# Swapping residues in an antibody against primosomal replication protein N

The target is primosomal replication protein N from a Gammaproteobacteria bacterium: MVVNPGNGGQPDNQLVLTGQLLKSAEVRTTPAGIPIARFVIAHQSRRSEAGQVRDVECRMSVVASGQALSAAVRQQPPGTWLKVTGFLSRAGYRAPDLRVALHALKIETVEIPVE

The starting antibody Fv has a heavy chain (HC) and a light chain (LC), each numbered sequentially: VH: EVQLQQSGPELVQPGASVKISCKTSGYNLKYFVMHWVKQSHGKSLEWIGGIKVHTDKTSYKQSFKDKATLTVDKSSSTAYMELNSLTSEDSAVYYCATLWFLYWGQGTLVTVSA VL: DILLTQSPAILSVSPGERVSFSCRASQSIDDKLHWFQQRINGSPRLLIEYADELDSGIPSRFSGSGSGTDFTLTINSVESEDIADYYCQQRSWDRATFGSGTKLEIK

Structure prediction before any mutation:
Amino acid sequence: MVVNPGNGGQPDNQLVLTGQLLKSAEVRTTPAGIPIARFVIAHQSRRSEAGQVRDVECRMSVVASGQALSAAVRQQPPGTWLKVTGFLSRAGYRAPDLRVALHALKIETVEIPVE
Amino acid sequence: EVQLQQSGPELVQPGASVKISCKTSGYNLKYFVMHWVKQSHGKSLEWIGGIKVHTDKTSYKQSFKDKATLTVDKSSSTAYMELNSLTSEDSAVYYCATLWFLYWGQGTLVTVSA
Amino acid sequence: DILLTQSPAILSVSPGERVSFSCRASQSIDDKLHWFQQRINGSPRLLIEYADELDSGIPSRFSGSGSGTDFTLTINSVESEDIADYYCQQRSWDRATFGSGTKLEIK
Repeated sequence: MVVNPGNGGQPDNQLVLTGQLLKSAEVRTTPAGIPIARFVIAHQSRRSEAGQVRDVECRMSVVASGQALSAAVRQQPPGTWLKVTGFLSRAGYRAPDLRVALHALKIETVEIPVE
Repeated sequence: EVQLQQSGPELVQPGASVKISCKTSGYNLKYFVMHWVKQSHGKSLEWIGGIKVHTDKTSYKQSFKDKATLTVDKSSSTAYMELNSLTSEDSAVYYCATLWFLYWGQGTLVTVSA
Repeated sequence: DILLTQSPAILSVSPGERVSFSCRASQSIDDKLHWFQQRINGSPRLLIEYADELDSGIPSRFSGSGSGTDFTLTINSVESEDIADYYCQQRSWDRATFGSGTKLEIK
């Protein structure tokens, strides 16, 4: 039996992505007093796909909600390598193409050699 | 806020060398690739090379491999490009750029005169 | 090596007109084509990454399209502040190539 580490029987929705913070996070507070940080990480890696080695690059919009997560990224200067663990959600009602954002549950600074 | 501040303009004689600096602030230089770009008067941008700060590994466009030398001083957060054996063809504005070319210095004018 | 050919060298248009800049790669680069603006006496400024992804803070009148070898930058209603040189770029961590540029002039 495969043990699902997810949210109490909810369908799987997990993403882990490491990338460089491109610009300082934008932090705004909701009317309920909850800080929300928005930022972008730039990912690059080499992956084998269908027997071919490829350069893989993407930009991922990240949303970090709550005091702890937003404070953790607010203190980071651009260029910092971040490992973000979370789930995908629609980027917003004004993003009609199939854009998503990574909603962070965990943010870790990491040191990644750029090859 | 990331800022790249380059050294001022240089007027040099043919055959000399020049060393251009690019001082960074607002981020930790250790994690980056610093790129250098040449722009001859009123003309296109030409990539010279880049340096990975944490490994000192460099990559150069072939035409610049014997012309340019890229270094970095991590303690001062300053990247350098040295151009040797200058000729009039080296007269240009030189830029530093980093974080996937999102941030650029203001440019350094090098003029090589007879 | 990948070559980027931009055409035309100069575009001359009236304010409010729609204008398109062409960039062709010598071989397929998927969507890995980026666009920069350089105003007179200024440093290059990122406009668009990955063919069609507008950088934050760039006006929505700018857009990009294309994949493979043929790419287009479009300004849907040119403003006087858009007078500049425009460059396409292909890059990786250890190399970059710029196109020859297209100068935008206002009549």

All structures and binding outcomes here are computed predictions, with no experiment behind them.

## Step 1: HC asparagine 28 to glycine, LC tryptophan 93 to methionine

The starting design is the first template. HC Asn28 (CDR-H1) grazes target Pro77 and Pro78, and LC Trp93 (CDR-L3) grazes target Gln44. Do these swaps raise predicted binding?

Result: They do, and this design becomes the template. HC Gly28 makes no steady contact, while LC Met93 packs against target Gln44. Flexible methionine may fit better than a rigid ring, though either swap could be responsible.

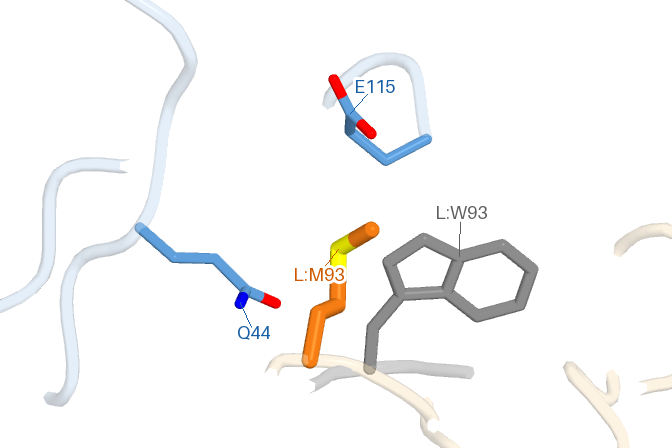
LC tryptophan 93 to methionine near target Gln44 and Glu115, with the old side chain gray, the new one orange and target residues blue. Only one of the repeated predictions is pictured each time, with dashes for its possible hydrogen bonds; the text counts only contacts that most of the models share.

## Step 2: HC tyrosine 31 to histidine, HC leucine 99 to isoleucine

HC Tyr31 (CDR-H1) has a backbone hydrogen bond to target Gln20 and rests on target Trp81. HC Leu99 (CDR-H3) packs against target Gln20, Pro78 and Gly79. Are the swaps likely to hurt the interaction?

Result: No, it probably stays the same, and the template stands. HC His31 keeps those contacts and hydrogen-bonds to target Glu111. HC Ile99 trades target Gln20 for Leu22, its similar hydrophobic bulk apparently sufficing.

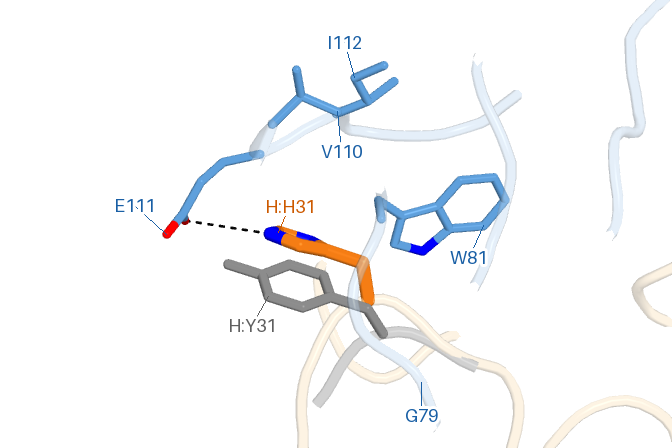
HC tyrosine 31 to histidine near target Trp81 and Glu111.

## Step 3: HC leucine 99 to valine, LC aspartate 55 to asparagine

HC Leu99 lies against target Gln20, Pro78 and Gly79, and LC Asp55 (CDR-L2) forms a salt bridge with target Lys23. Is this a worse binder than the template?

Result: Yes, it is predicted to bind far worse. No reliable pose emerges, so the contacts cannot be read. Shortening a hydrophobic side chain and neutralizing a salt-bridge partner could both contribute.

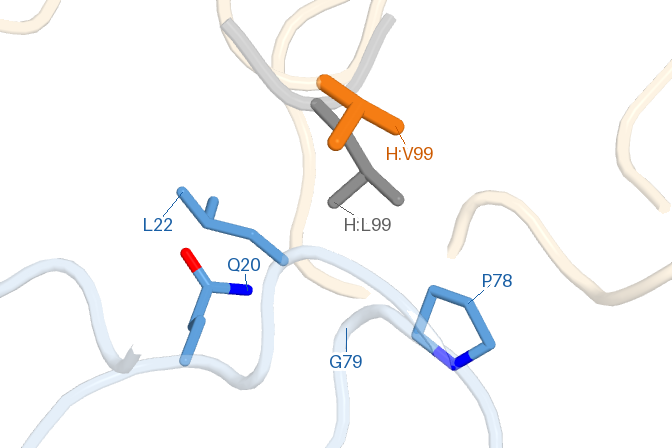
HC leucine 99 to valine near target Gln20, Leu22, Pro78 and Gly79.

## Step 4: LC tyrosine 50 to tryptophan, LC aspartate 52 to tyrosine

In CDR-L2, LC Tyr50 packs against and hydrogen-bonds to target Glu57 and Arg59, while LC Asp52 has no steady contact. Does the variant retain less affinity?

Result: Yes, it is predicted to retain less. LC Trp50 keeps only the packing on target Glu57, and LC Tyr52 finds no partner. Losing the tyrosine hydroxyl is a plausible cause.

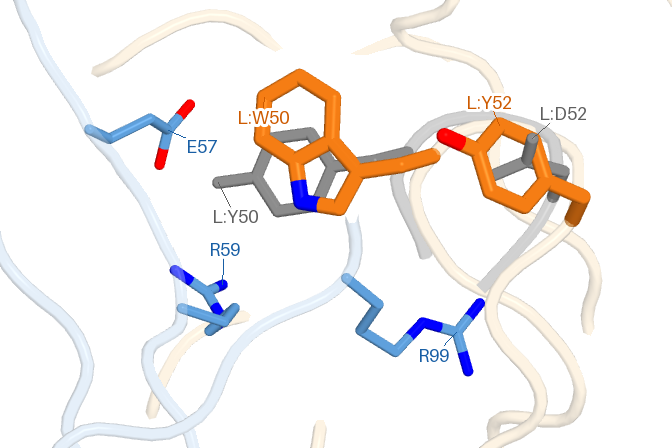
LC tyrosine 50 to tryptophan and aspartate 52 to tyrosine near target Glu57, Arg59 and Arg99.

## Step 5: HC tyrosine 31 to asparagine, HC tryptophan 100 to leucine

HC Tyr31 touches target Gln20 and Trp81, and HC Trp100 (CDR-H3) covers target Ala42, Gln44 and Arg59. What would you expect from these swaps?

Result: Expect roughly unchanged binding, so the template stays. HC Asn31 makes backbone hydrogen bonds to target Gln20 and Trp81 and packs on Ile112. HC Leu100 gives up the old contacts for target Leu22. Gains and losses may cancel.

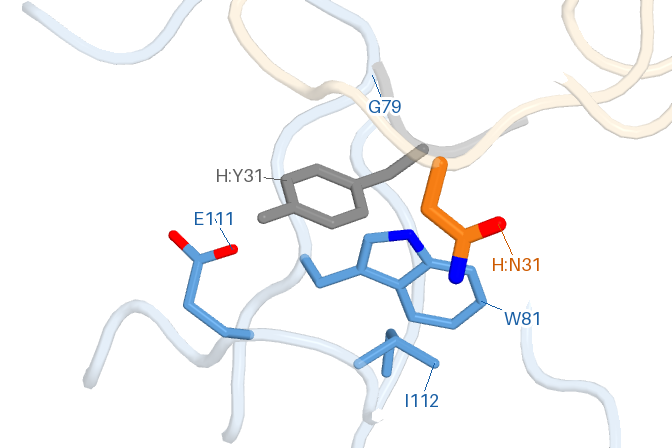
HC tyrosine 31 to asparagine near target Trp81, Glu111 and Ile112.

## Step 6: HC leucine 99 to aspartate, HC leucine 102 to phenylalanine

In CDR-H3, HC Leu99 packs on target Gln20, Pro78 and Gly79, and HC Leu102 on target Leu22 and Lys23. Does this pair raise predicted binding?

Result: It doesn't; it lowers it. HC Phe102 preserves leucine's contacts, but HC Asp99 exchanges its packing for a hydrogen bond to target Gln20. A charge on this largely nonpolar patch is the likelier problem.

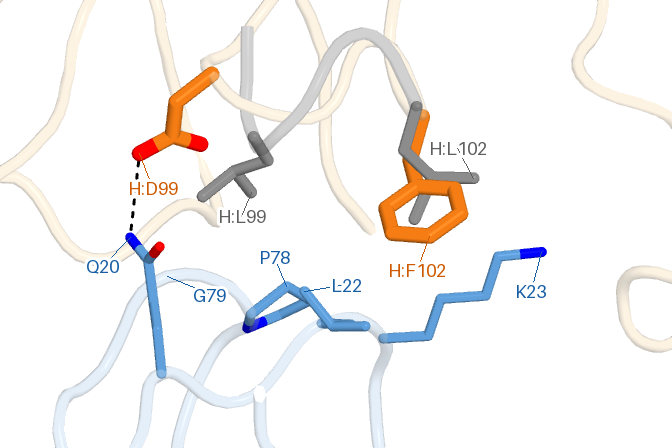
HC leucine 99 to aspartate and leucine 102 to phenylalanine near target Gln20, Leu22, Lys23 and Pro78.

## Step 7: HC leucine 102 to tyrosine, LC glutamate 53 to lysine

HC Leu102 sits on target Leu22 and Lys23, while LC Glu53 (CDR-L2) only brushes target Arg99. Is the interaction likely to suffer?

Result: No, it is predicted to hold about level, and the template is kept. HC Tyr102 packs on the same residues, suggesting room for a ring. LC Lys53 has no steady contact, which may explain why the charge reversal is tolerated.

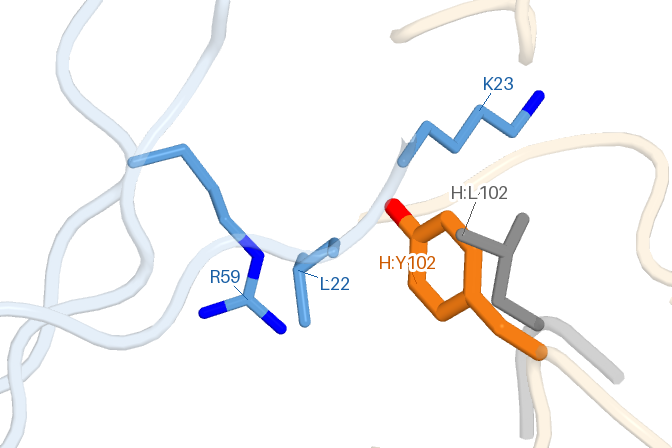
HC leucine 102 to tyrosine near target Leu22, Lys23 and Arg59.

## Step 8: LC serine 56 to arginine, LC arginine 91 to glutamate

LC Ser56 (CDR-L2) hydrogen-bonds to target Lys23 through backbone and side chain. LC Arg91 (CDR-L3) lies near the like-charged target Arg59. Do the swaps make a worse binder?

Result: Yes, a far worse one in the prediction, and the pose shifts. LC Arg56 reaches target Ser24 and Glu26 but puts a positive charge beside Lys23. LC Glu91 lands near the negative target Glu57. Repulsion at either site may be responsible.

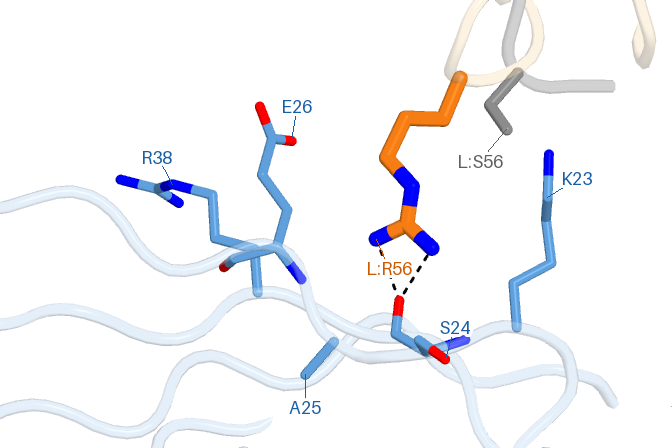
LC serine 56 to arginine near target Lys23, Ser24 and Glu26.

## Step 9: LC tyrosine 50 to tryptophan, LC arginine 91 to asparagine

LC Tyr50 hydrogen-bonds to and packs on target Glu57 and Arg59, with LC Arg91 close to the latter. Does this variant retain less affinity than the template?

Result: Yes, its modelled affinity is lower. LC Asn91 removes the like-charge pairing but makes no steady contact. LC Trp50 keeps the packing without the hydrogen bonds. Together with step 4, this points toward a need for the hydroxyl.

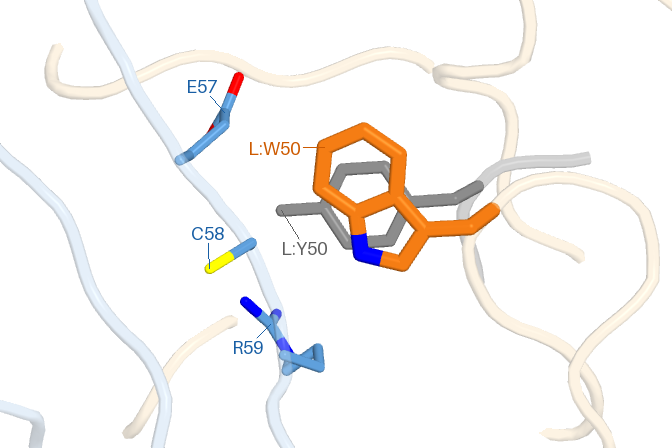
LC tyrosine 50 to tryptophan near target Glu57 and Arg59.

## Step 10: HC tyrosine 27 to serine, HC tyrosine 103 to glutamine

HC Tyr27 (CDR-H1) packs on target Pro77, and HC Tyr103 (CDR-H3) hydrogen-bonds to the backbone of target Leu22. What would you expect here?

Result: Expect weaker binding, most likely. HC Ser27 scarcely reaches the proline, and HC Gln103 loses steady contact. Both replacements are polar but seem to lack tyrosine's reach and flat packing surface.

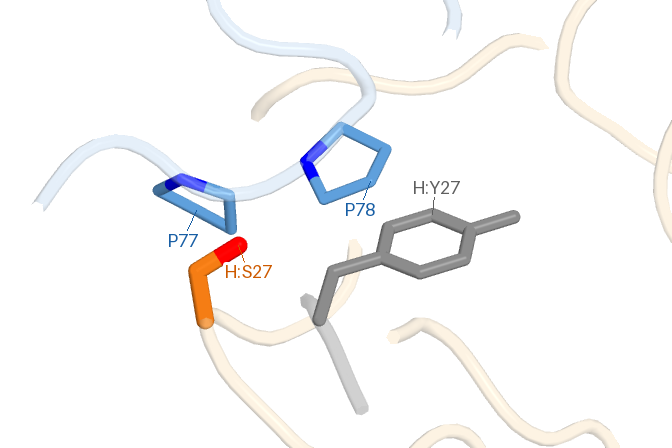
HC tyrosine 27 to serine near target Pro77 and Pro78.

## Step 11: HC threonine 55 to asparagine, LC aspartate 52 to threonine

Neither HC Thr55 (CDR-H2) nor LC Asp52 steadily touches the target. Does replacing them raise predicted binding?

Result: It doesn't; predicted binding is flat, and the template remains. The new residues also stay clear of the target, so these modest polar swaps probably leave the interface undisturbed.

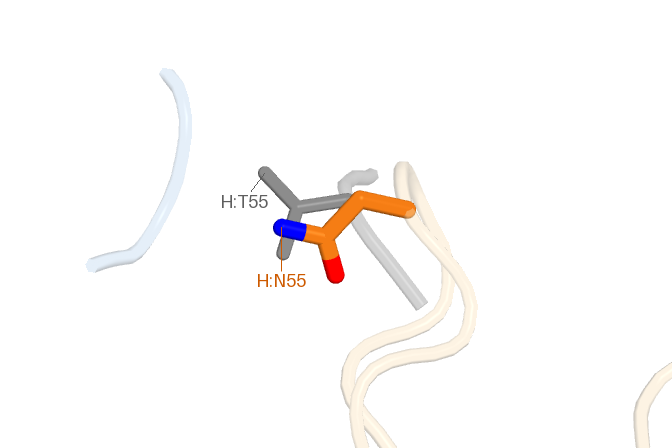
HC threonine 55 to asparagine, with no target residue close enough to draw.

## Step 12: HC tyrosine 31 to asparagine, HC tryptophan 100 to tyrosine

HC Tyr31 contacts target Gln20 and Trp81, and HC Trp100 packs on target Ala42, Gln44 and Arg59. Is this pair likely to hurt the interaction?

Result: No, it is predicted to help, and it gives the new template. HC Asn31 makes backbone hydrogen bonds to target Gln20 and Trp81. HC Tyr100 packs on target Leu22, Ala42 and Gln44 and hydrogen-bonds to Gln20. Step 5 differs only in having leucine here, so tyrosine is preferred to leucine, probably for combining a ring with a hydroxyl.

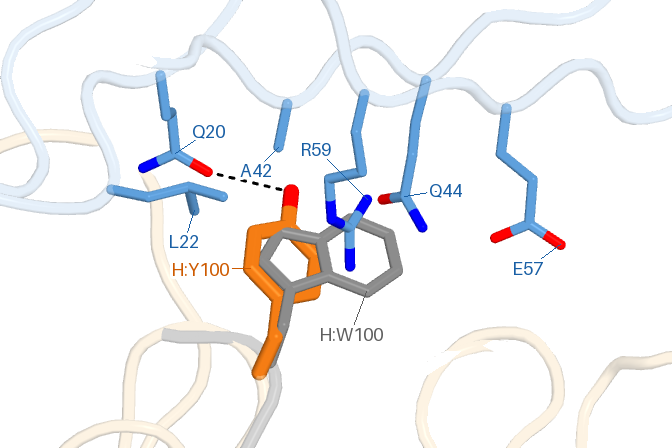
HC tryptophan 100 to tyrosine near target Gln20, Leu22, Ala42 and Gln44.

## Step 13: HC asparagine 31 to tyrosine, HC phenylalanine 32 to tryptophan

In CDR-H1, the HC Asn31 backbone bonds to target Gln20 and Trp81, while HC Phe32 skims Gln20. Is the variant a worse binder?

Result: No, it is predicted to bind about the same, and the template is unchanged. HC Tyr31 replaces those bonds with packing on target Trp81 and Glu111 and a hydrogen bond to the glutamate. HC Trp32 remains marginal. HC position 31 appears to have interchangeable ways of making contact.

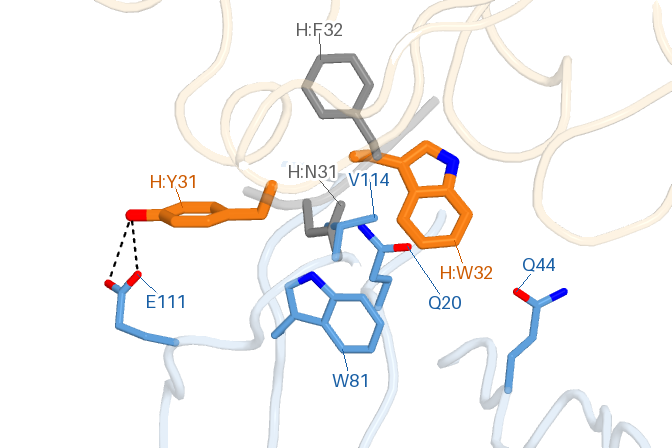
HC asparagine 31 to tyrosine and phenylalanine 32 to tryptophan near target Gln20, Trp81, Glu111 and Val114.

## Step 14: HC leucine 29 to glycine, HC valine 53 to alanine

HC Leu29 (CDR-H1) and HC Val53 (CDR-H2) have no steady target contact. Does the variant retain less affinity?

Result: No, it is predicted to hold more, and it becomes the template. Neither new residue engages the target, so direct contacts do not explain this. Elsewhere, HC Tyr27 gains a hydrogen bond to target Gln20 and HC Glu1 one to target Ser24, while HC Asn31 loses its backbone bonds. Smaller residues may let the loops resettle.

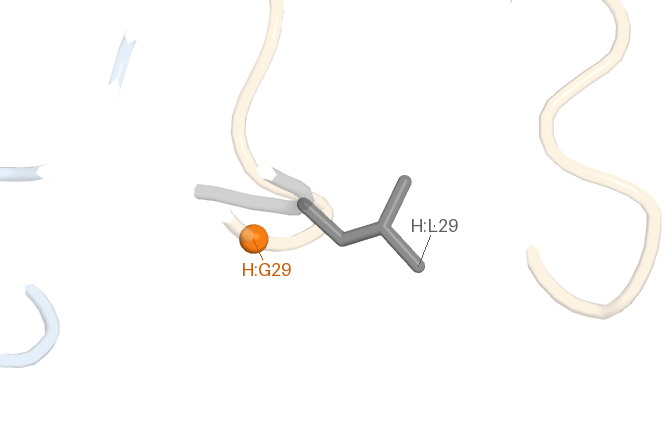
HC leucine 29 to glycine, with no target residue close enough to draw.

## Step 15: HC asparagine 31 to glycine, HC leucine 99 to serine

HC Asn31 now only brushes target Glu111, while HC Leu99 packs on target Gln20, Leu22, Pro78 and Gly79. What would you expect of these swaps?

Result: Expect much weaker binding. HC Gly31 restores backbone bonds to target Gln20 and Trp81, but HC Ser99 hardly touches the target, and HC Tyr100 loses its bond to Gln20. Serine is probably too small and polar to fill leucine's place.

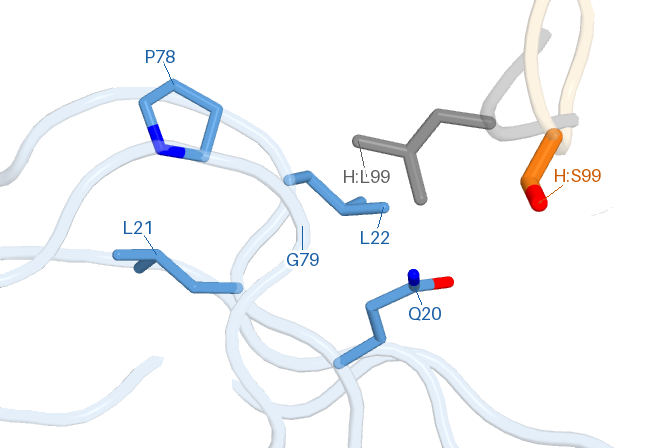
HC leucine 99 to serine near target Gln20, Leu22, Pro78 and Gly79.

## Step 16: HC leucine 102 to alanine, LC tyrosine 50 to arginine

HC Leu102 packs on target Leu22 and Lys23. LC Tyr50 lies against target Glu57 and Arg59, hydrogen-bonding to the glutamate. Do these swaps raise predicted binding?

Result: They don't; they lower it sharply. HC Ala102 only grazes target Lys23, and LC Ser56 loses its bonds to that lysine. LC Arg50 merely brushes target Arg59 and forms no salt bridge with Glu57. Lost packing at both sites probably contributes.

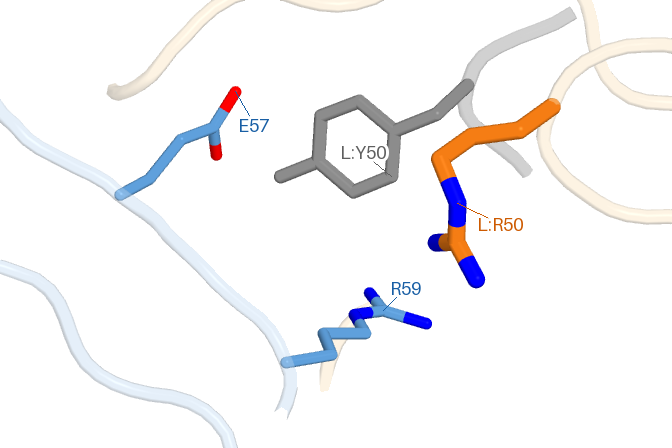
LC tyrosine 50 to arginine near target Glu57 and Arg59.

## Step 17: HC leucine 99 to glutamate, HC tyrosine 103 to glutamate

HC Leu99 covers target Gln20, Leu22, Pro78 and Gly79. HC Tyr103 bonds to the target Leu22 backbone and packs on Pro78. Are the swaps likely to hurt?

Result: Yes, the predicted interaction is far weaker. HC Glu99 makes only glancing contacts, HC Glu103 makes no steady ones, and HC Tyr27 and Tyr100 lose their bonds to target Gln20. Carboxylates are costly to strip of water, and this patch seems to offer little in return.

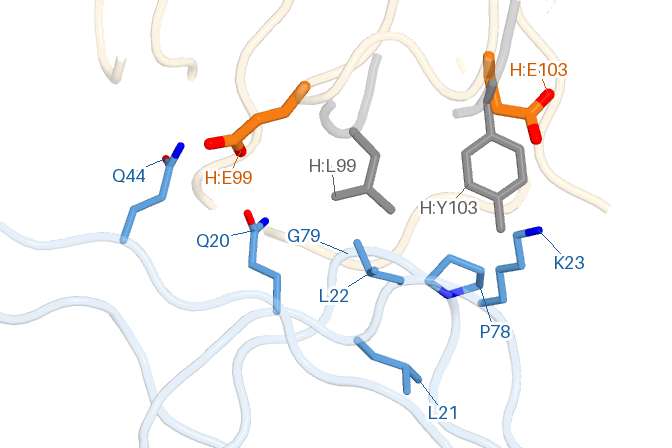
HC leucine 99 and tyrosine 103, both to glutamate, near target Gln20, Leu22 and Pro78.

## The best design and what the target wants

The template from step 14 is the best design, with a confidently modelled interface and predicted binding far better than the start: VH: EVQLQQSGPELVQPGASVKISCKTSGYGGKNFVMHWVKQSHGKSLEWIGGIKAHTDKTSYKQSFKDKATLTVDKSSSTAYMELNSLTSEDSAVYYCATLYFLYWGQGTLVTVSA VL: DILLTQSPAILSVSPGERVSFSCRASQSIDDKLHWFQQRINGSPRLLIEYADELDSGIPSRFSGSGSGTDFTLTINSVESEDIADYYCQQRSMDRATFGSGTKLEIK

It carries HC Gly28, Gly29, Asn31, Ala53 and Tyr100, along with LC Met93.

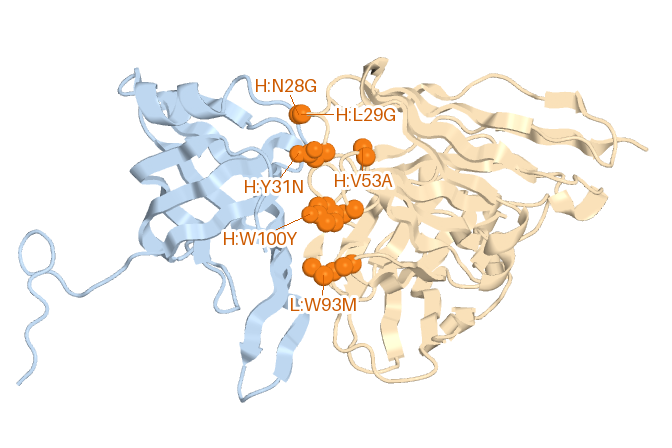
The final complex, with the target pale blue, the binder pale orange and side chains that differ from the start as orange spheres.

The predictions favor a hydrophobic CDR-H3 against target Leu22, Pro78 and Gly79. HC position 99 suits leucine or isoleucine, and HC 102 leucine or an aromatic ring. Tyrosines at HC 27, 100 and 103 combine packing with hydrogen bonds to target Gln20 or the Leu22 backbone. Small residues at HC 28, 29 and 53 accompany the gains, while HC 31 is permissive.

On the light chain, the predictions favor Tyr50 against target Glu57 and Arg59, Asp55 and Ser56 at target Lys23, and Met93 on target Gln44. LC Lys32 and Glu49, never swapped, form salt bridges with target Glu57 and Arg59 respectively.

Because the swaps come in pairs, individual blame is uncertain. Still, the predictions disfavor smaller or acidic residues at HC 99, alanine at HC 102, losing the tyrosines at HC 27, HC 103 or LC 50, and removing negative charge or adding positive charge beside target Lys23.